Side-chain preferences of a minibinder against a KTSC domain

A phenylalanine on a beta strand was the landmark of this site, part of an aromatic patch bordered by a short helix and serine-rich loops. The target was a KTSC domain-containing protein from Pseudomonadota, and the binder was an 84-residue miniprotein that met it with two helices. Every structure and binding outcome here was computed rather than measured.

Target sequence: MSKLSAINMQQIESSQIHSIGHDSVSNTLAIRFKSKGEPAALYHYKNVSADEYAAFSGAESIGSHFYRNIKADTDRYPFQRINEKKDDE

Starting binder: SYAEIRRLELFIEDAYYTLLILKSMYEVQRRDILKRLASGSISAAEAERQLKELEDDYMEFKTSNLENMRELKEQLARERAEVQ

Predicted starting complex, target first:
């Protein structure tokens, strides 16, 4: 299996979301959640267009926008937790 | 200040919706593990391991989120009292 391309992430001001990113070629939204104030699990959401990401990333509350607009339809925006434990040891 | 009150209000809203997101993601992932067990794609032992890890991760995120939300609400109350 080919190696997944890393999506560039930007840190945001959120109590529970550490950083977000987007890959316009694959239409993939990346979200890294926090745990205990530290960056934690990374998730990818598919079928998120660049326009949808722009609205999401510019929202006054990232979590509220995500909940109302993306999370609401997992058939349209399927997601996957990304395994970051590579065989790098 | 009123700007700090608005910032705290946004952080509390963000924490509330993130808790709902995490609960929903937990439910979807749990369902997926159970589907893979039913189809034979994973063994019962592997499904049990994955479910336990999922439950532990969710409970940690939930506890952290609820504590953070409590702290933000306390900060908001103090800030509102200062700007009366």
């Amino acid at each position: 299996m080919s190696k997944l391309s890393a999506i560039n992430m930007q840190q945001i001001e959120s109590s529970q979301i550490h950083s977000i990113g987007h890959d316009s070629v694959s239409n993939t939204l990346a979200i890294r959640f926090k745990s205990k104030g530290e960056p934690a699990a990374l998730y990818h959401y598919k079928n998120v267009s660049a326009d949808e990401y722009a609205a999401f990333s510019g929202a006054e509350s990232i979590g509220s926008h995500f909940y109302r607009n993306i999370k609401a339809d997992t058939d349209r925006y399927p997601f996957q937790r990304i395994n970051e434990k590579k065989d790098d040891e | 200040s009123y700007a700090e009150i608005r910032r705290l209000e946004l952080f509390i809203e963000d924490a509330y919706y993130t808790l709902l997101i995490l609960k929903s993601m937990y439910e979807v992932q749990r369902r997926d593990i159970l589907k893979r067990l039913a189809s034979g794609s994973i063994s019962a032992a592997e499904a049990e391991r994955q479910l336990k890890e999922l439950e532990d991760d969710y409970m940690e995120f939930k506890t952290s989120n609820l504590e953070n939300m409590r702290e933000l609400k306390e900060q908001l109350a103090r800030e509102r009292a200062e700007v009366q």

Each variant was ranked against the parent, meaning the best design up to that point. All substitutions were in the binder.

Design 1 made Asp14Gly in the first helix, where the aspartate hydrogen-bonded to target Ser14 and the backbone of target Ser15 and Gly63. Predicted binding was essentially unchanged, and the parent stayed. Glycine only grazed target Ser61, but new contacts from binder Ala15 and Asn68 to the target's Ser15–Gln16 loop may have compensated.

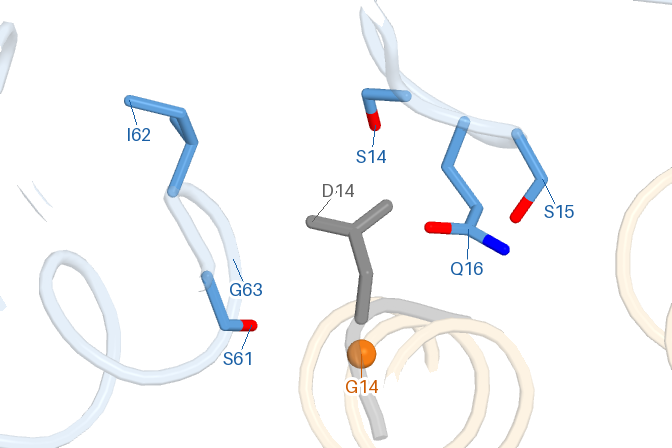
Asp14Gly beside target Ser14, Ser15, Ser61 and Gly63, with the old side chain gray, the new residue orange and target residues blue. Here and below, any dashes link polar atoms that lie close in one sampled model; the text follows the consensus of the predictions, so the two can differ.

Design 2 carried Leu10Ile, one turn earlier, where leucine rested against target Glu60. It was predicted to boost binding and became the parent. Isoleucine touched both Glu60 and Ser61 of the target, and binder Asp14 gained a hydrogen bond to that serine. Branching nearer the backbone may have fitted this loop better.

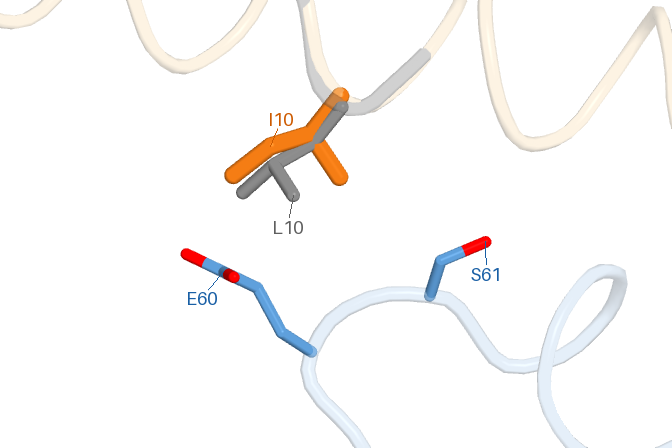
Leu10Ile beside target Glu60 and Ser61.

Design 3 combined Asp14His and Tyr17Met. The aspartate had bonded to target Ser14, Ser61 and the backbone of Ile62 and Gly63, while the tyrosine lay against target Ser64 and Tyr67. The pair was predicted to diminish binding and was dropped. The binder adopted a different pose, with His14 against target Tyr43, Tyr45 and Phe79 and Met17 just reaching target Lys34. Neither substitution could be blamed alone.

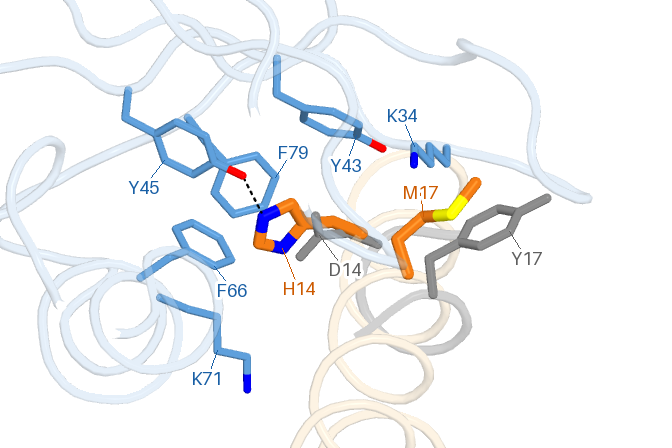
Asp14His and Tyr17Met, with the old binder laid onto the new pose, near target Lys34, Tyr43, Tyr45 and Phe79.

Design 4 introduced Leu22Tyr at a first-helix position touching target Phe33. A large boost in binding was predicted, and this became the parent. Tyrosine kept that contact and also reached target Tyr43, while binder Phe61 shifted onto target Phe33. The larger ring probably covered the aromatic patch more completely.

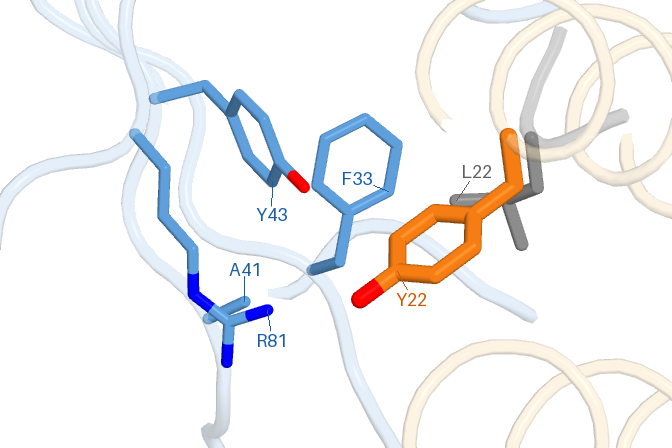
Leu22Tyr with target Phe33, Ala41, Tyr43 and Arg81.

Design 5 brought together Phe11Leu, Ile21Val and, in the second helix, Ser64Asp. Phe11 had touched target Glu13 and Ser15; Ile21 had met target Phe33, Gly63, Phe66, Tyr67 and Lys71; and the serine had bonded to the backbone of target Lys36. The set was predicted to boost binding, so all three were carried forward. Leu11 retained target Glu13, Val21 retained target Phe66, Tyr67 and Lys71, and Asp64 kept the backbone bond. A negative charge near Lys36 may have helped, but no substitution was isolated.

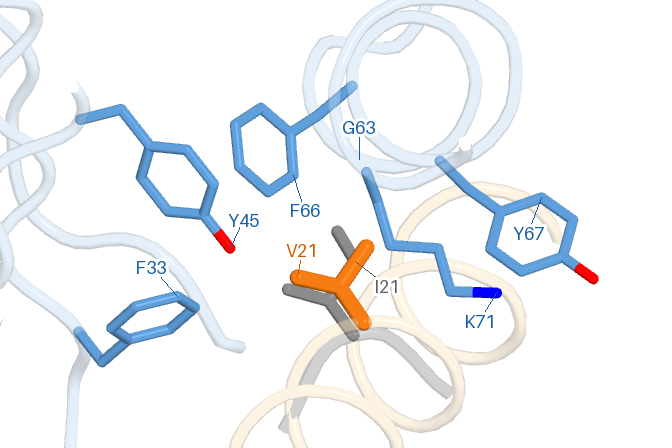
Ile21Val among target Phe33, Gly63, Phe66, Tyr67 and Lys71.

Design 6 made Arg6Ala, Met25Val and Asp57Tyr. Arg6 and Asp57 had formed salt bridges with target Glu60 and Arg81, respectively, and Met25 had reached from the first helix to target Phe33, Tyr43, Tyr45 and Phe79. Predicted binding diminished sharply, and the parent was retained. Both bridges disappeared, and valine reached only Tyr43 and Phe79 of those rings. Lost charge pairing and poorer filling of the patch could both have contributed.

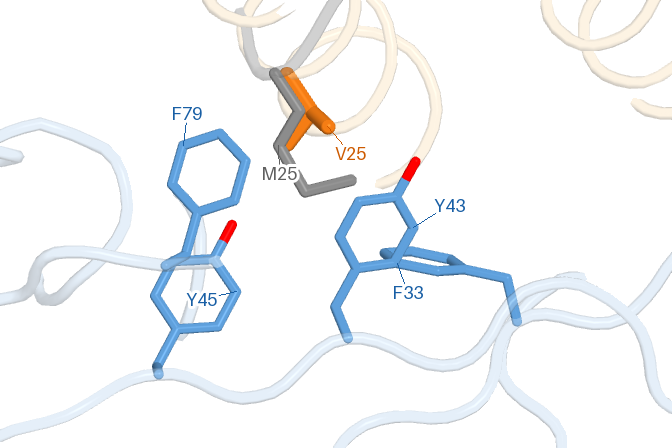
Met25Val with target Phe33, Tyr43, Tyr45 and Phe79.

Design 7 tried Val28Ile, farther along the first helix, where valine touched target Phe79. Modelled binding held steady, so valine stayed. Isoleucine added a contact with target Thr74, perhaps too peripheral to matter.

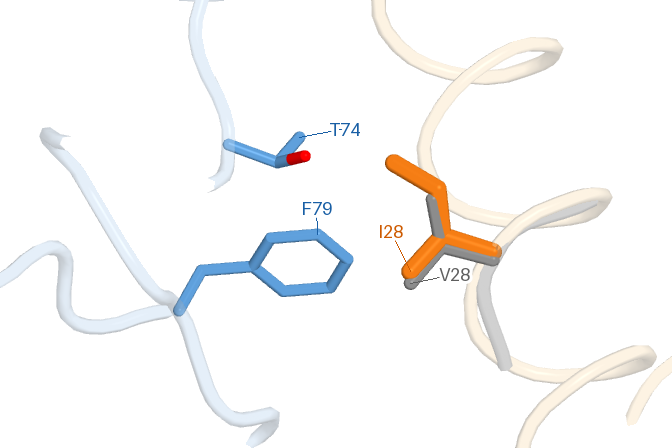
Val28Ile beside target Thr74 and Phe79.

Design 8 paired Tyr17Asp with Met25Gly. The tyrosine had lain along target Ser64, Tyr67 and Arg68, hydrogen-bonding to the arginine, and the methionine had occupied the aromatic patch. This was predicted to diminish binding greatly and was discarded. Asp17 bonded to target Ser64 and still touched Tyr67 but lost Arg68, while Gly25 hardly reached target Phe79. Less buried surface was a likely cause, and glycine may also have loosened the helix.

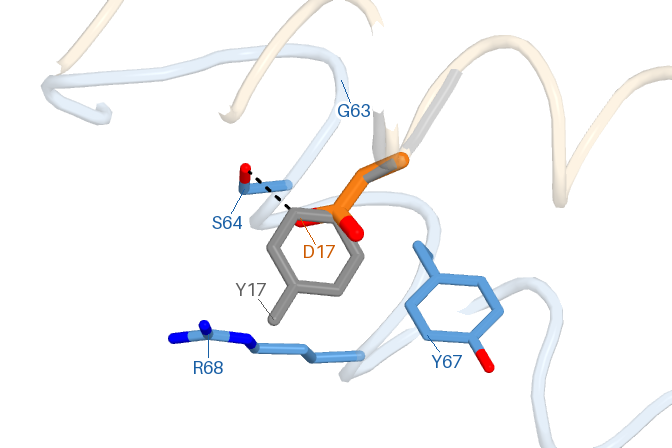
Tyr17Asp with target Gly63, Ser64, Tyr67 and Arg68.

Design 9 made Tyr17Val alone, replacing the same ring along the target helix. The prediction was diminished binding, and tyrosine was kept. Valine touched target Gly63, Ser64 and Tyr67 but not Arg68, suggesting that tyrosine's reach and hydrogen bonding were useful here.

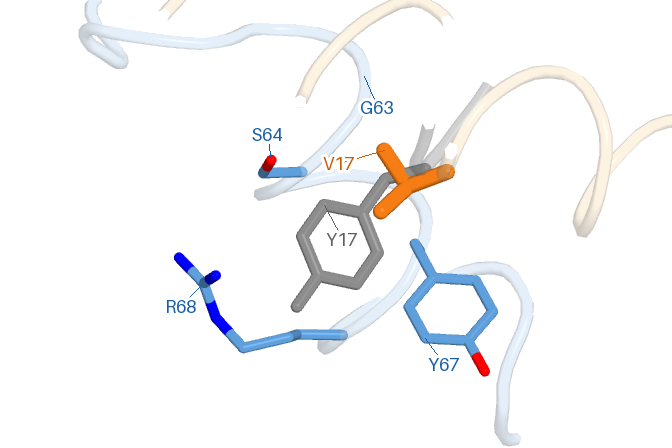
Tyr17Val with target Gly63, Ser64, Tyr67 and Arg68.

Design 10 placed Phe61His in the second helix, where phenylalanine leaned on target Gln16 and Phe33. It was predicted to diminish binding and was not adopted. Histidine kept only Gln16, and binder Asn68 lost its hydrogen bonds to the target's Ser15–Gln16 loop. The smaller, more polar ring was probably a poorer partner for target Phe33.

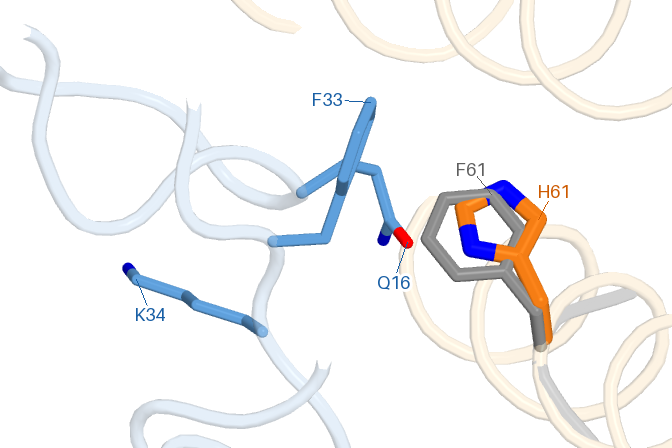
Phe61His near target Gln16, Phe33 and Lys34.

Design 11 carried Ala15Tyr, at a first-helix position that only brushed target Ser15 and Gln16. Binding was predicted to stay about level, and the parent remained. Tyrosine settled against both residues, but binder Arg7 lost its salt bridge to target Glu13, and binder Ile10 and Leu11 also lost contacts. Gains and losses may have cancelled.

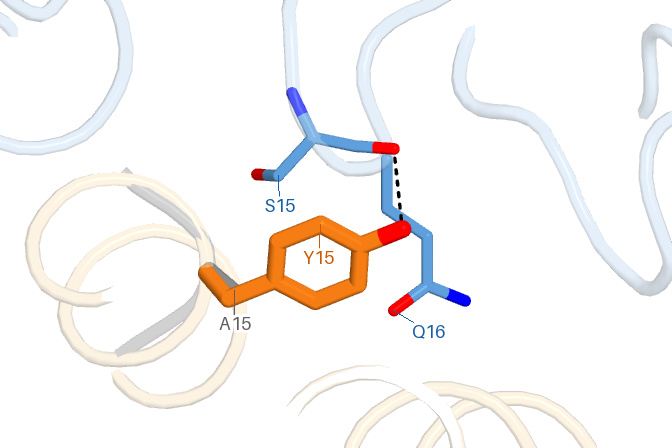
Ala15Tyr beside target Ser15 and Gln16.

Design 12 combined Tyr22His and Leu72Asn. The tyrosine had spanned target Phe33 and Tyr43, whereas the second-helix leucine scarcely met target Ser15. Together they were predicted to diminish binding, and neither was kept. His22 lost target Tyr43, while Asn72 remained marginal. This fitted the idea that reaching Tyr43 mattered, although asparagine could also have weakened its helix.

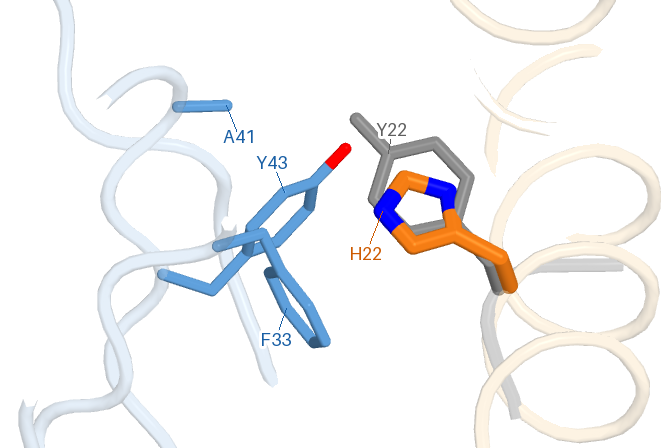
Tyr22His with target Phe33, Ala41 and Tyr43.

Design 13 made Tyr17Gly, Val21Ile and Met25Pro. Tyr17 and Val21 had contacted the target helix around Tyr67, and Met25 the aromatic patch. Binding was predicted to diminish severely, leaving the parent in place. Gly17 made only glancing contact and Pro25 lost target Phe33 and Tyr45, though Ile21 gained target Phe33 and Gly63 in exchange for Lys71. Besides removing surface, glycine and proline probably destabilized the helix, since one is very flexible and the other lacks a backbone hydrogen-bond donor.

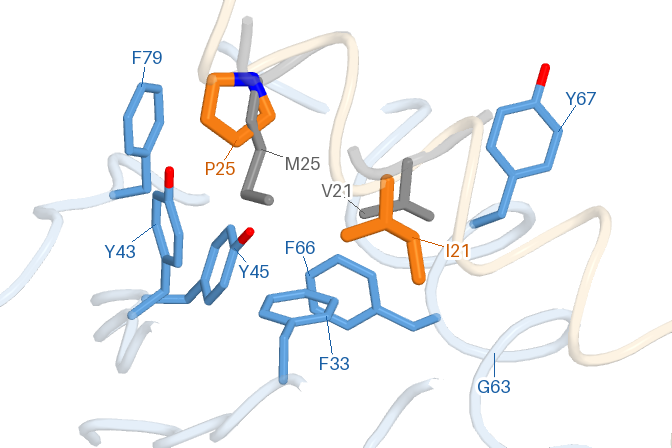
Val21Ile and Met25Pro among target Phe33, Tyr43, Tyr45, Phe66, Tyr67 and Phe79.

Design 14 paired Leu20His in the first helix with Asn65Ala in the second, at positions touching target Tyr67 and Gln16, respectively. The pair was predicted to boost binding and became the parent. Both new residues kept the same partners, and binder Gln29 gained a contact with target Tyr43. The contacts did not clearly explain the gain, though alanine's preference for helices may have contributed.

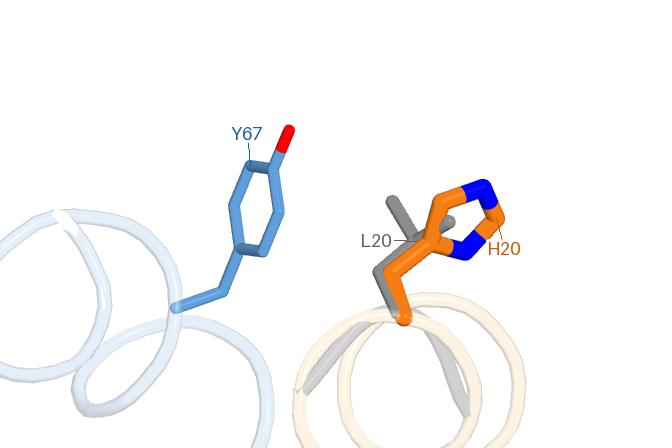
Leu20His beside target Tyr67.

Design 15 tried Asn68Thr in the second helix, where asparagine touched target Ser15 and hydrogen-bonded to target Gln16. Predicted binding diminished, so asparagine stayed. Threonine only skimmed the two residues, probably because its hydroxyl could not reach as far as the amide.

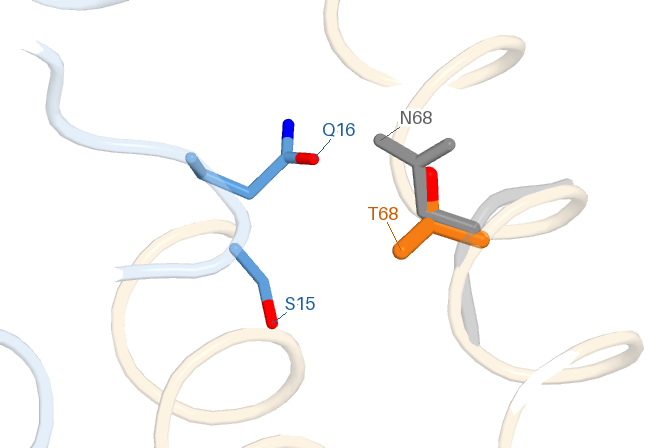
Asn68Thr beside target Ser15 and Gln16.

Design 16 combined Glu13Asp and Val21Thr in the first helix. Binder Glu13 had hydrogen-bonded to target Ser64 and formed a salt bridge with target Arg68, while Val21 had touched target Phe66, Tyr67 and Lys71. No appreciable change in binding was predicted, and the parent stood. Asp13 made no lasting contact and Thr21 lost target Tyr67, suggesting that these interactions were dispensable or were offset by new contacts from binder Asp64.

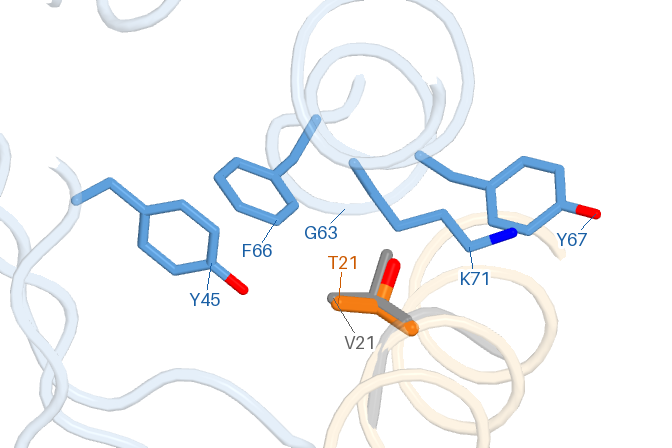
Val21Thr near target Phe66, Tyr67 and Lys71.

The best overall was design 14, with a confidently modelled interface and predicted binding far above that of the start. It carried Leu10Ile, Phe11Leu, Leu20His, Ile21Val, Leu22Tyr, Ser64Asp and Asn65Ala.

Final binder: SYAEIRRLEILIEDAYYTLHVYKSMYEVQRRDILKRLASGSISAAEAERQLKELEDDYMEFKTDALENMRELKEQLARERAEVQ

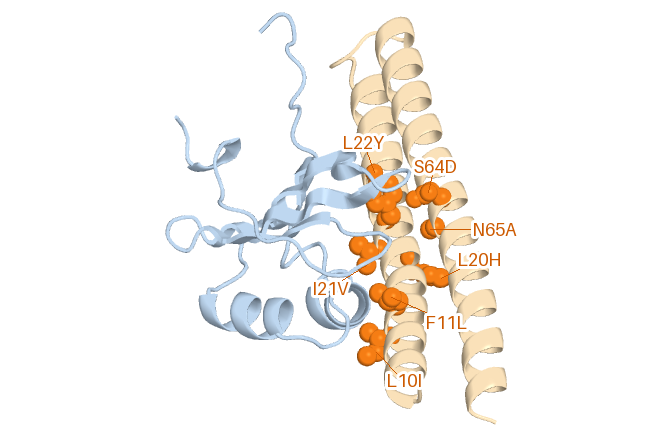
The final complex, with the target pale blue, the binder pale orange and side chains that differ from the start as orange spheres.

Above all, the predictions favored covering the target's aromatic residues with large side chains. Single substitutions supported binder Tyr22 against target Phe33 and Tyr43, binder Phe61 against target Phe33, and binder Tyr17 along the target helix at Tyr67. A long, flexible methionine at binder position 25 also appeared to suit the patch, although it was only replaced alongside other residues. At the target's loops, the predictions preferred binder Ile10 beside Glu60 and Ser61, and binder Asn68 beside Ser15 and Gln16.

Binder positions 15, 21 and 28 were more tolerant, and position 14 accepted glycine despite its hydrogen bonds, so a contact gained or lost did not always change predicted binding. The predictions argued against shortening binder residues 17 or 68, against histidine at 61, and against combinations that shrank residues 22 or 25 or put glycine or proline at 17 and 25.